Target sequence: MRIPDIFQRMTWRADLMEAMIRKLGLSGQIRHLRDTAQVMGNAAHRCLNCEQPDACQEWLARENSPRHPPGYCRNREFFERIIAETEADTRVSSSS

Starting binder sequence: MFKKLKKIIKEEKKEFKEELKKLGIKDPKKILTEFTKFLKKILKFLAEFTKNEEEFEKNFKKFIKRTKKKVRKEIKK

Co-folded model of the target and the binder:
């Protein structure tokens, strides 16, 4: 393995993780998590070990306003939890 | 960004340089440059979500150590 390739692959995955979070619109909800540094560090680690960055890149290019991550995403459970919490918060408004 | 981000990167770069020397890497400059570029990118992004500097320092140092281990393992291949 050539050393520059290692960092290129890691940087590629980091860019994809950032783009995924932005495209799913999750930045605000993530800031409200307990232990955000630990949670995000673990999420980044999962993404850096992802074996499907090309599928992720194509998905990001193809999708305009996705509501859910792709099924192969190693952070799928993490993102789905954030999405569910976001939807629950928007439903909290009852009789005004 | 946090002042601690610059300090963390500087310390980890220094440590990584010594680790690379122990592995027999004679010219670590390019590796250290790429390592630094990667760290600046990922930690700047991760820091956007962190409100607590102590939490940031602890957990992102841990993340950096995991990254160095991954790179060292790849070098040995």
């Amino acid at each position: 393995m050539r050393i520059p390739d290692i960092f290129q692959r890691m940087t590629w995955r980091a860019d994809l993780m950032e783009a995924m979070i932005r495209k799913l619109g999750l930045s605000g909800q993530i800031r409200h998590l307990r232990d955000t540094a630990q949670v995000m560090g673990n999420a980044a680690h999962r993404c850096l070990n992802c074996e499907q960055p090309d599928a992720c890149q194509e998905w990001l290019a193809r999708e305009n306003s996705p509501r859910h991550p792709p099924g192969y995403c190693r952070n799928r459970e993490f993102f789905e939890r954030i999405i569910a919490e976001t939807e629950a918060d928007t439903r909290v408004s009852s009789s005004s | 960004m946090f002042k601690k981000l610059k300090k963390i990167i500087k310390e980890e770069k220094k440590e990584f340089k010594e680790e690379l020397k122990k592995l027999g890497i004679k010219d670590p400059k390019k590796i250290l440059t790429e390592f630094t570029k990667f760290l600046k990118k990922i930690l700047k992004f991760l820091a956007e979500f962190t409100k607590n500097e102590e939490e940031f320092e602890k957990n992102f140092k841990k993340f950096i150590k995991r990254t160095k281990k991954k790179v060292r393992k790849e070098i040995k291949k």

The target is a DUF6455 domain-containing protein from Hyphomicrobiales, and the site is largely helical. It includes a hydrophobic patch around target Ile3, Phe7, Met10 and Leu48, and another around Met17, Ile21, Ile30 and Met40, bordered by the charged Glu18, Arg22, Arg31 and Asp35. The 77-residue minibinder starts with its second and third helices against this surface.

All structures and changes in binding described here are predictions, not measurements. Each trial introduces mutations into the parent sequence, the best binder so far, and they are carried forward only when they bring a predicted gain.

## Trial 1: positions 31, 34 and 38

Helix 2 receives leucine in place of Ile31, aspartate in place of Glu34 and arginine in place of Phe38. The first two originally touch target Phe7, while binder Phe38 lies against target Met10, Thr11 and Leu48. The predicted loss is large. Arg38 hydrogen-bonds to target Thr11 but leaves Met10 and Leu48. A charge is probably a poor match for this hydrophobic patch, although the other mutations may contribute.

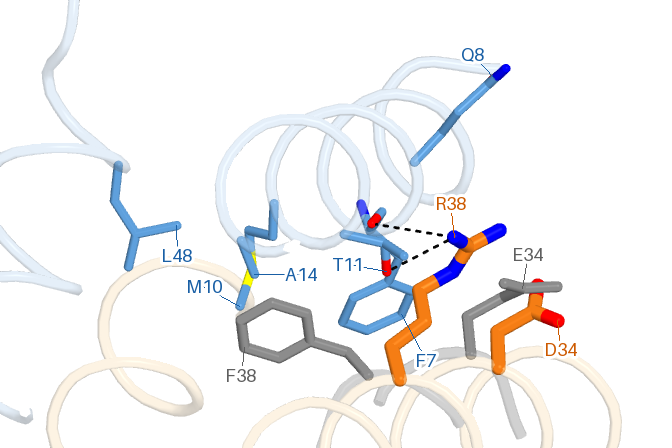
Arginine in place of Phe38 and aspartate in place of Glu34, with old side chains gray, new ones orange and target residues, including Phe7, Met10 and Thr11, blue. In every panel, a dashed line is a polar contact in that particular model; the text follows the consensus of the predictions, so the two can differ.

## Trial 2: positions 42, 70 and 75

The mutations are valine in place of Ile42, glutamine in place of Lys70 and valine in place of Ile75. Binder Ile42 only grazes the target, Lys70 meets target Met10 and Asn49, and binder Ile75 touches target Ile3. The modelled interface deteriorates. Gln70 keeps the hydrogen bond to target Asn49 but loses Met10, and binder Glu48 loses its salt bridge to target Arg31. Shortening three side chains together may loosen the fit.

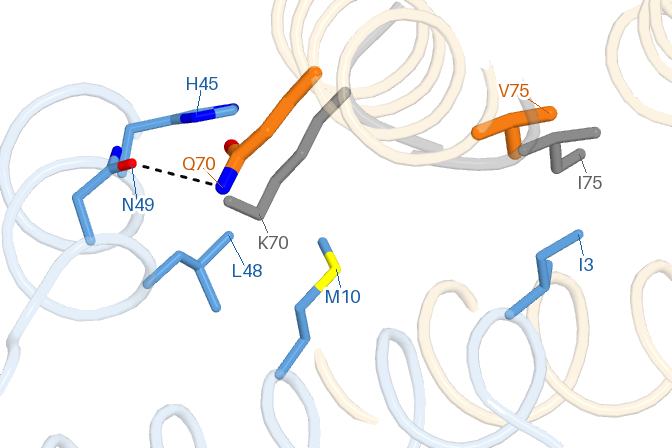
Glutamine in place of Lys70 and valine in place of Ile75, with target Ile3, Met10 and Asn49.

## Trial 3: positions 34, 35 and 49

Glutamine goes in place of both Glu34 and Phe35, which touch target Phe7, and tyrosine in place of Phe49, which sits among target Ser27, Ile30, Arg31 and Met40. The combination is predicted to be tolerated, without a gain. Tyr49 retains those neighbours and adds hydrogen bonds to target Ser27 and Thr36. Binder Phe16 and Phe38 now reach target Phe7, perhaps offsetting weaker contact from binder Gln34.

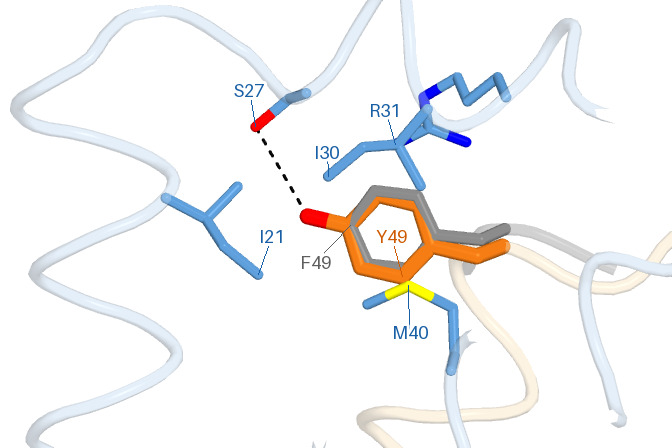
Tyrosine in place of Phe49, with target Ser27, Ile30, Arg31 and Met40.

## Trial 4: positions 31 and 35

This trial puts serine in place of Ile31, which contacts target Ile3 and Phe7, and methionine in place of Phe35, also against target Phe7. The result is a predicted gain, and both mutations enter the parent sequence. Ser31 touches target Ile3 and Pro4, Met35 of the binder keeps target Phe7, and binder Phe16 in helix 1 now reaches target Ile3 and Phe7. The smaller serine and more flexible methionine may make room for that ring.

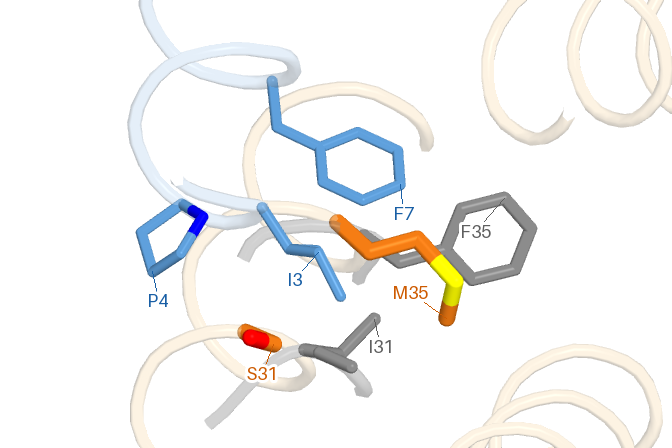
Serine in place of Ile31 and methionine in place of Phe35, with target Ile3, Pro4 and Phe7.

## Trial 5: positions 63 and 71

Helix 3 takes tryptophan in place of Phe63, which covers target Gly41, Ala44, His45 and Leu48, and tyrosine in place of Val71, which meets target Phe7 and Met10. Predicted binding is essentially unchanged. Trp63 adds hydrogen bonds to target His45 and the Gly41 backbone, but binder Thr67 and Lys70 lose target Met10. The larger rings appear to trade one set of contacts for another.

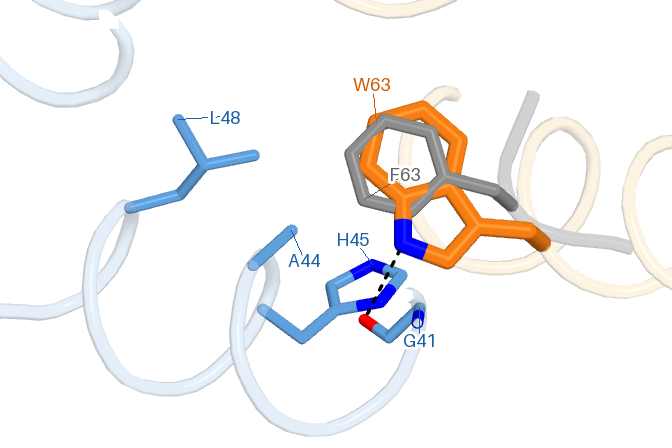
Tryptophan in place of Phe63, with target Gly41, Ala44, His45 and Leu48.

## Trial 6: positions 35 and 48

Phenylalanine returns in place of Met35, beside target Phe7, with arginine in place of Glu48, which forms salt bridges to target Arg22 and Arg31 but lies near Glu18. The modelled interface holds steady. Arg48 pairs with target Glu18 while approaching Arg22, so either charge probably meets both attraction and repulsion here. Binder Phe35 still touches target Phe7, and the result hints that methionine is not essential to the earlier gain.

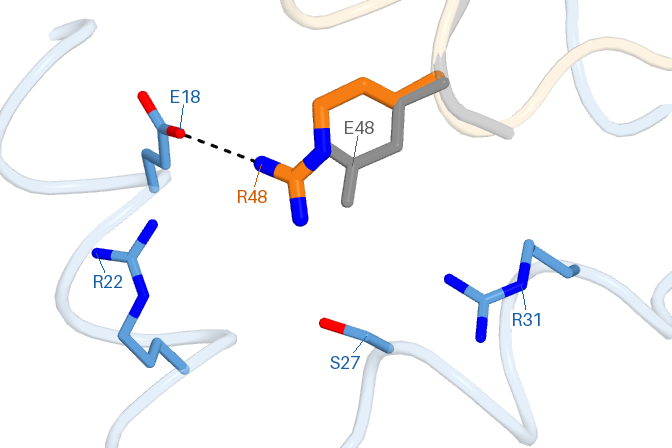
Arginine in place of Glu48, with target Glu18, Arg22 and Arg31.

## Trial 7: positions 34 and 49

The binder receives leucine in place of Glu34, a hydrogen-bond partner of target Gln8, and methionine in place of Phe49, which rests against target Ser27, Ile30, Arg31 and Met40. The pair is predicted to be strongly damaging. Met49 makes only glancing contacts, and Leu34 stays beside target Gln8 without the hydrogen bond. A flexible chain probably fills the pocket less well than a flat ring, though the two effects are not separated.

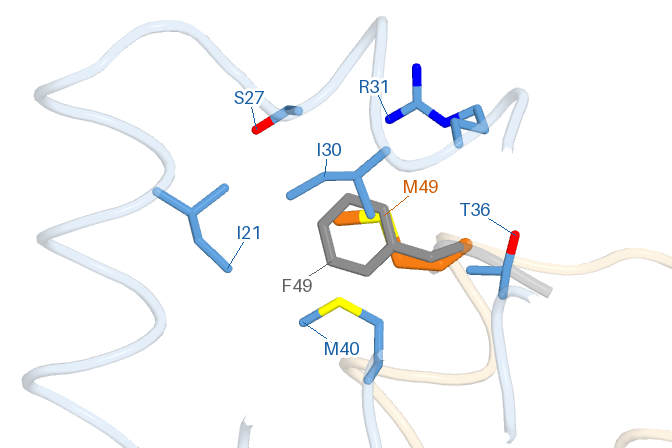
Methionine in place of Phe49, with target Ser27, Ile30, Arg31 and Met40.

## Trial 8: positions 34, 70 and 71

Serine in place of Glu34 accompanies tryptophan in place of Lys70 and isoleucine in place of Val71. On the target, the old residues respectively touch Pro4 and Gln8; Met10, Leu48 and Asn49; and Phe7 and Met10. A large predicted loss follows. Both new helix 3 residues keep their partners and add target Ile6, whereas binder Ser34 exchanges its partners for target Phe7. The contacts do not readily explain so large an effect.

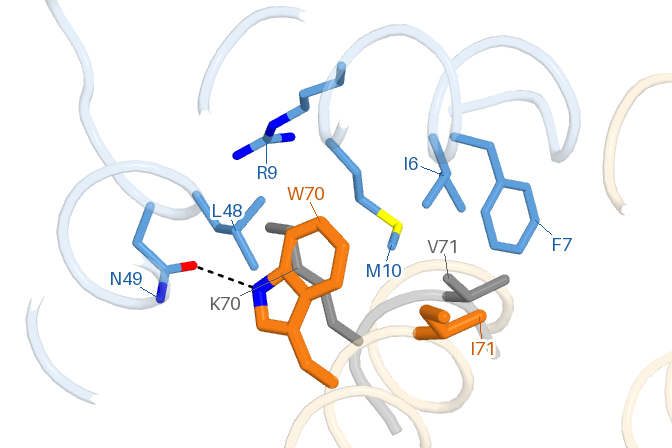
Tryptophan in place of Lys70 and isoleucine in place of Val71, with target Ile6, Phe7, Met10 and Asn49.

## Trial 9: positions 31, 38 and 42

The mutations are glycine in place of Ser31, beside target Ile3 and Pro4; tryptophan in place of Phe38, against target Phe7, Met10, Thr11 and Leu48; and threonine in place of Ile42, which skims target Ala14. Together they are predicted to be tolerated. Gly31 and Thr42 make little contact, while Trp38 keeps every partner except target Leu48. Another aromatic ring seems able to cover enough of this patch.

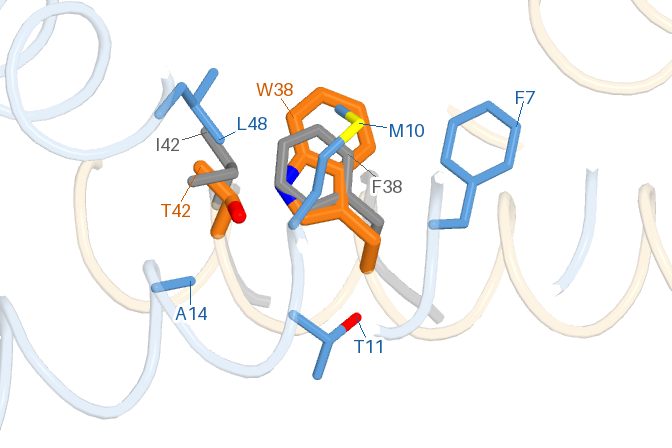
Tryptophan in place of Phe38 and threonine in place of Ile42, with target Phe7, Met10, Thr11 and Ala14.

## Trial 10: positions 49 and 59

Tyrosine in place of Phe49, in the pocket beside target Ser27, is paired with glutamate in place of Asn59, which touches target Ala37 and Gln38. Neither a gain nor a loss is predicted. Tyr49 again hydrogen-bonds to target Ser27, and binder Glu59 keeps the same neighbours. The added bond may do little more than repay the cost of removing a hydroxyl from water.

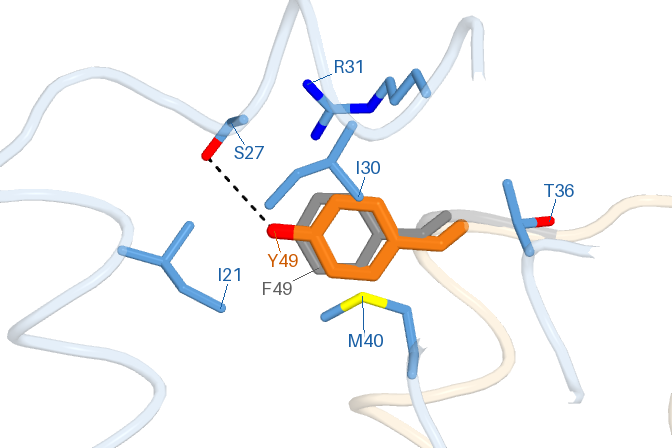
Tyrosine in place of Phe49, with target Ser27, Arg31, Thr36 and Met40.

## Trial 11: positions 16, 31 and 38

This trial combines isoleucine in place of Phe16, tyrosine in place of Ser31 and tryptophan in place of Phe38. Between them, the old residues cover target Ile3, Pro4, Phe7, Met10, Thr11 and Leu48. The modelled interface deteriorates sharply. The binder cannot be placed reliably, so its new contacts are unknown. Since Trp38 is tolerated in trial 9, the likelier causes are loss of the Phe16 ring or crowding by Tyr31, perhaps worsened by the tryptophan.

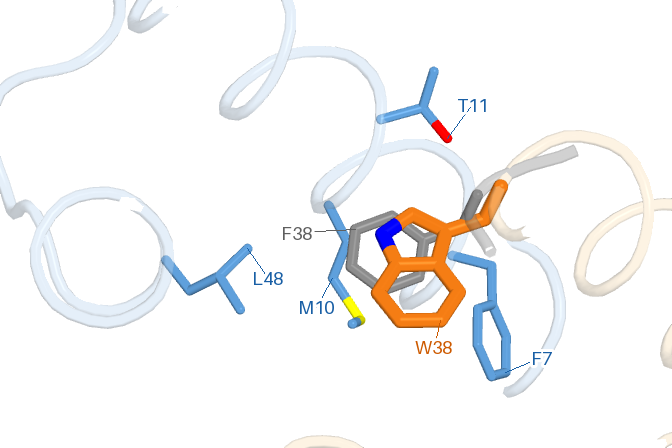
Tryptophan in place of Phe38, with target Phe7, Met10, Thr11 and Leu48.

## Trial 12: positions 31 and 67

Glutamine goes in place of Ser31, next to target Ile3 and Pro4, and proline in place of Thr67, next to target Met10. The outcome is a large predicted loss. Both new residues retain those contacts, but other binder residues lose interactions with target Gln8, Thr11 and Arg31. Proline lacks the backbone hydrogen-bond donor that a helix relies on and may distort helix 3, although glutamine could share responsibility.

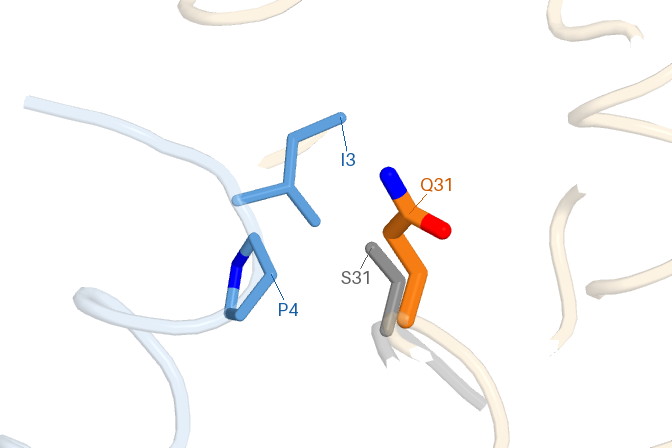
Glutamine in place of Ser31, with target Ile3 and Pro4.

## Trial 13: positions 48, 49 and 50

Around the end of helix 2, the binder takes isoleucine in place of Glu48, glutamine in place of Phe49 and serine in place of Thr50. The original residues respectively pair with target Arg22 and Arg31, fill the pocket at target Ile30 and touch target Ala37. The set is predicted to be severely damaging. None of the replacements holds a stable contact, suggesting that removing the ring and its flanking interactions releases this end of the binder.

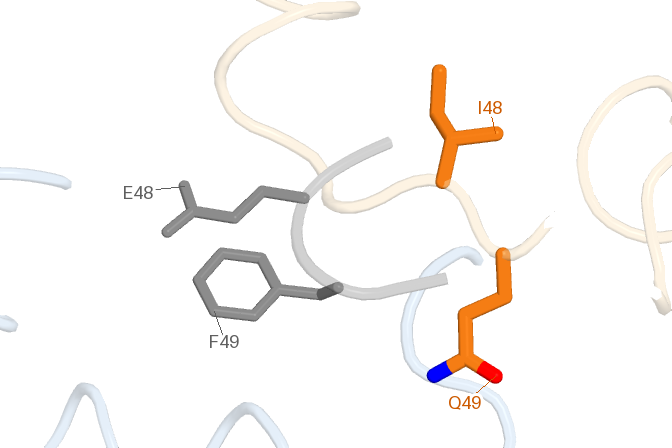
Glutamine in place of Phe49 and isoleucine in place of Glu48, with the parent binder superimposed on the new pose.

## Trial 14: positions 45, 49 and 55

Isoleucine in place of Phe45 joins tyrosine in place of Phe49 and glutamine in place of Glu55. Phe45 covers target Met17, Glu18, Ile21 and Met40, binder Phe49 occupies its pocket, and binder Glu55 lies near the similarly charged target Asp35. The modelled interface improves, and all three mutations are carried forward.

Ile45 contacts target Ala14, Met17 and Glu18, binder Tyr49 bonds to target Ser27, and binder Gln55 hydrogen-bonds to target Asp35 and the Ala37 backbone. Tyrosine brings no predicted gain in trials 3 and 10, so relief of charge repulsion is a plausible explanation, though Ile45 may also help.

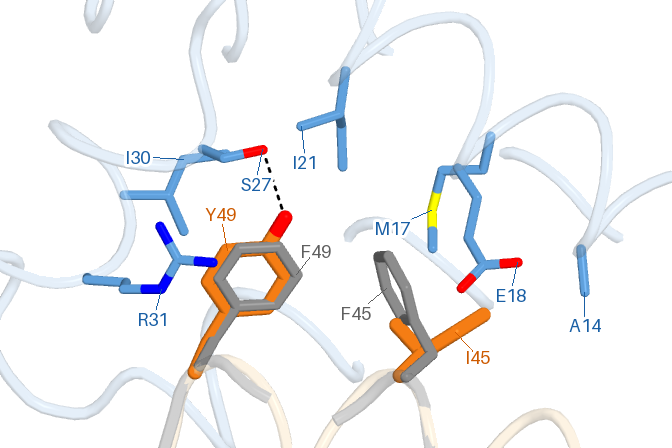
Tyrosine in place of Phe49 and isoleucine in place of Phe45, with target Ala14, Met17, Glu18 and Ser27.

## Trial 15: positions 30, 38 and 56

The mutations are isoleucine in place of Lys30, beside target Pro4; leucine in place of Phe38, against target Phe7, Met10, Thr11 and Leu48; and tyrosine in place of Phe56, which brushes target Ala37. They bring a predicted loss. Ile30 keeps its partner and Tyr56 makes firmer contact, but neither Leu38 nor Lys70 of the binder now reaches target Leu48. Leucine may cover this patch less fully than an aromatic ring.

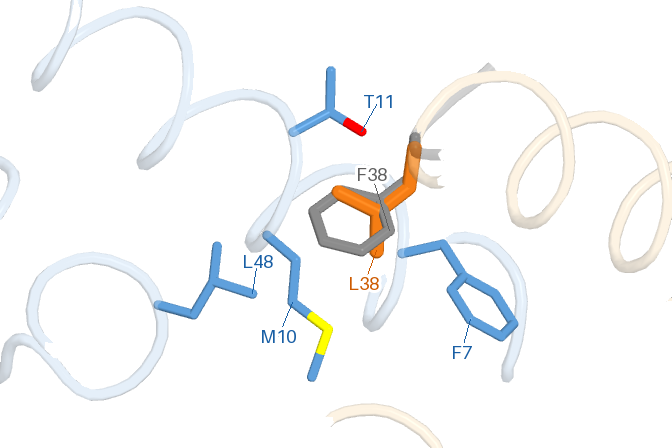
Leucine in place of Phe38, with target Phe7, Met10, Thr11 and Leu48.

## Trial 16: positions 37, 38 and 48

Leucine goes in place of both Lys37, which grazes target Thr11, and Phe38, on the patch around target Met10. Aspartate goes in place of Glu48, the salt-bridge partner of target Arg31. The modelled interface deteriorates. Leu37 has no lasting contact, Asp48 exchanges the salt bridge for a backbone hydrogen bond, and Leu38 and Lys70 again miss target Leu48. Two losses sharing Leu38 strengthen the case for a ring there, without isolating it.

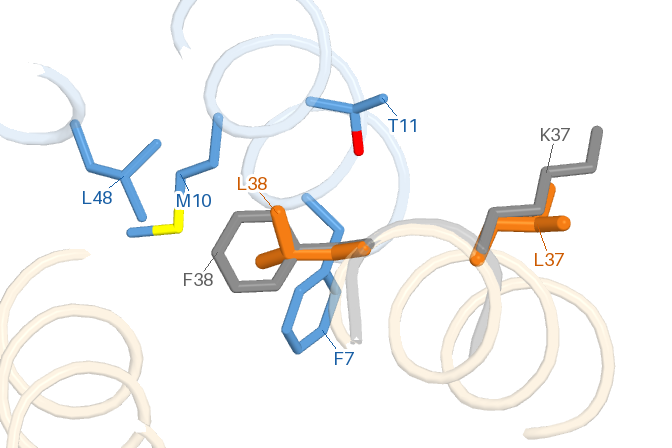
Leucine in place of both Phe38 and Lys37, with target Phe7, Met10, Thr11 and Leu48.

## Trial 17: positions 6, 56 and 59

The binder receives leucine in place of Lys6, which has no regular target contact; leucine in place of Phe56, just within reach of target Ala37; and histidine in place of Asn59, against target Ala37 and Gln38. The set is predicted to be advantageous and joins the parent sequence. Contacts at these positions are unchanged and do not explain the gain. Leucine's preference for helices might stabilise the binder itself.

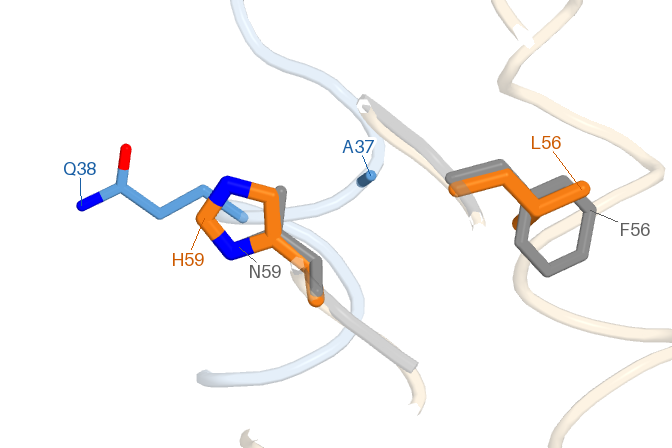
Histidine in place of Asn59 and leucine in place of Phe56, with target Ala37 and Gln38.

## Trial 18: positions 46, 48 and 70

This trial puts methionine in place of Leu46, serine in place of Glu48 and methionine in place of Lys70. Their original target partners are, respectively, Met40; Arg31; and Met10, Leu48 and Asn49. Predicted binding stays about level. Binder Met46 shifts to target Ala37, binder Ser48 makes a backbone hydrogen bond to target Arg31, and binder Met70 rests against target Leu48 and Asn49. Neither of the removed charges appears indispensable.

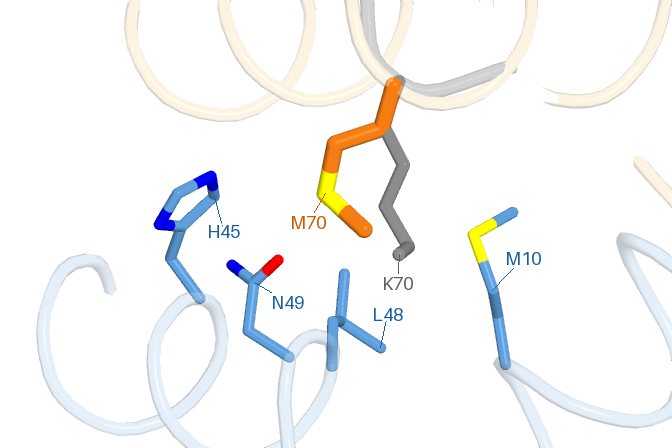
Methionine in place of Lys70, with target Met10, His45, Leu48 and Asn49.

## Trial 19: positions 20, 56 and 66

Lysine in place of Leu20 accompanies glutamate in place of Leu56 and glutamine in place of Arg66. The leucines only skim target Ile3 and Ala37, while the arginine hydrogen-bonds to target Asn42 and His45. The predicted loss is large. Gln66 still touches target His45 but makes neither bond, and binder Thr50 loses its hydrogen bonds to target Thr36 and Ala37. These losses may matter, and charging two hydrophobic positions could also disturb the binder's own packing.

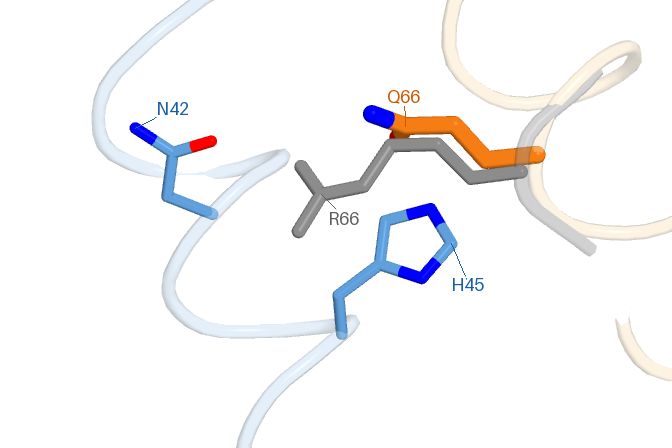
Glutamine in place of Arg66, with target Asn42 and His45.

## The resulting design

The best design is that of trial 17, which also carries the mutations of trials 4 and 14. It shows a large predicted gain over the starting binder, and its interface is modelled with confidence.

Final binder sequence: MFKKLLKIIKEEKKEFKEELKKLGIKDPKKSLTEMTKFLKKILKILAEYTKNEEQLEKHFKKFIKRTKKKVRKEIKK

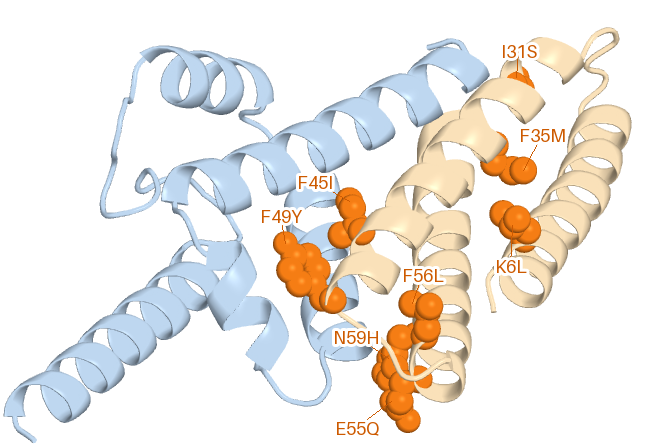
The whole final complex, with the target pale blue, the binder pale orange and side chains that differ from the start as orange spheres.

## What the predictions favor

Every trial combines mutations, so preferences at single positions remain inferences. The clearest is for two aromatic anchors on binder helix 2. Position 38 favors phenylalanine, with tryptophan tolerated in one setting, against target Phe7, Met10 and Thr11. Position 49 favors phenylalanine or tyrosine among target Ser27, Ile30, Arg31 and Met40.

Around these anchors, the predictions favor a small residue at binder position 31, with Phe16 of the binder reaching target Ile3 and Phe7. They also favor glutamate or glutamine at binder position 34, a hydrophobic residue at 45, and a neutral polar residue at 55 near target Asp35, although its hydrogen bonds do not persist in the final model. Helix 3 is best served by an aromatic residue at 63 and arginine at 66, both against target His45, with Leu56 and His59 in the best binder. Positions 48 and 70 allow some latitude in charge.

The changes to avoid, on these predictions, are non-aromatic residues at either anchor, bulk at position 31, proline within helix 3, and new charges at hydrophobic binder positions such as 20 and 56.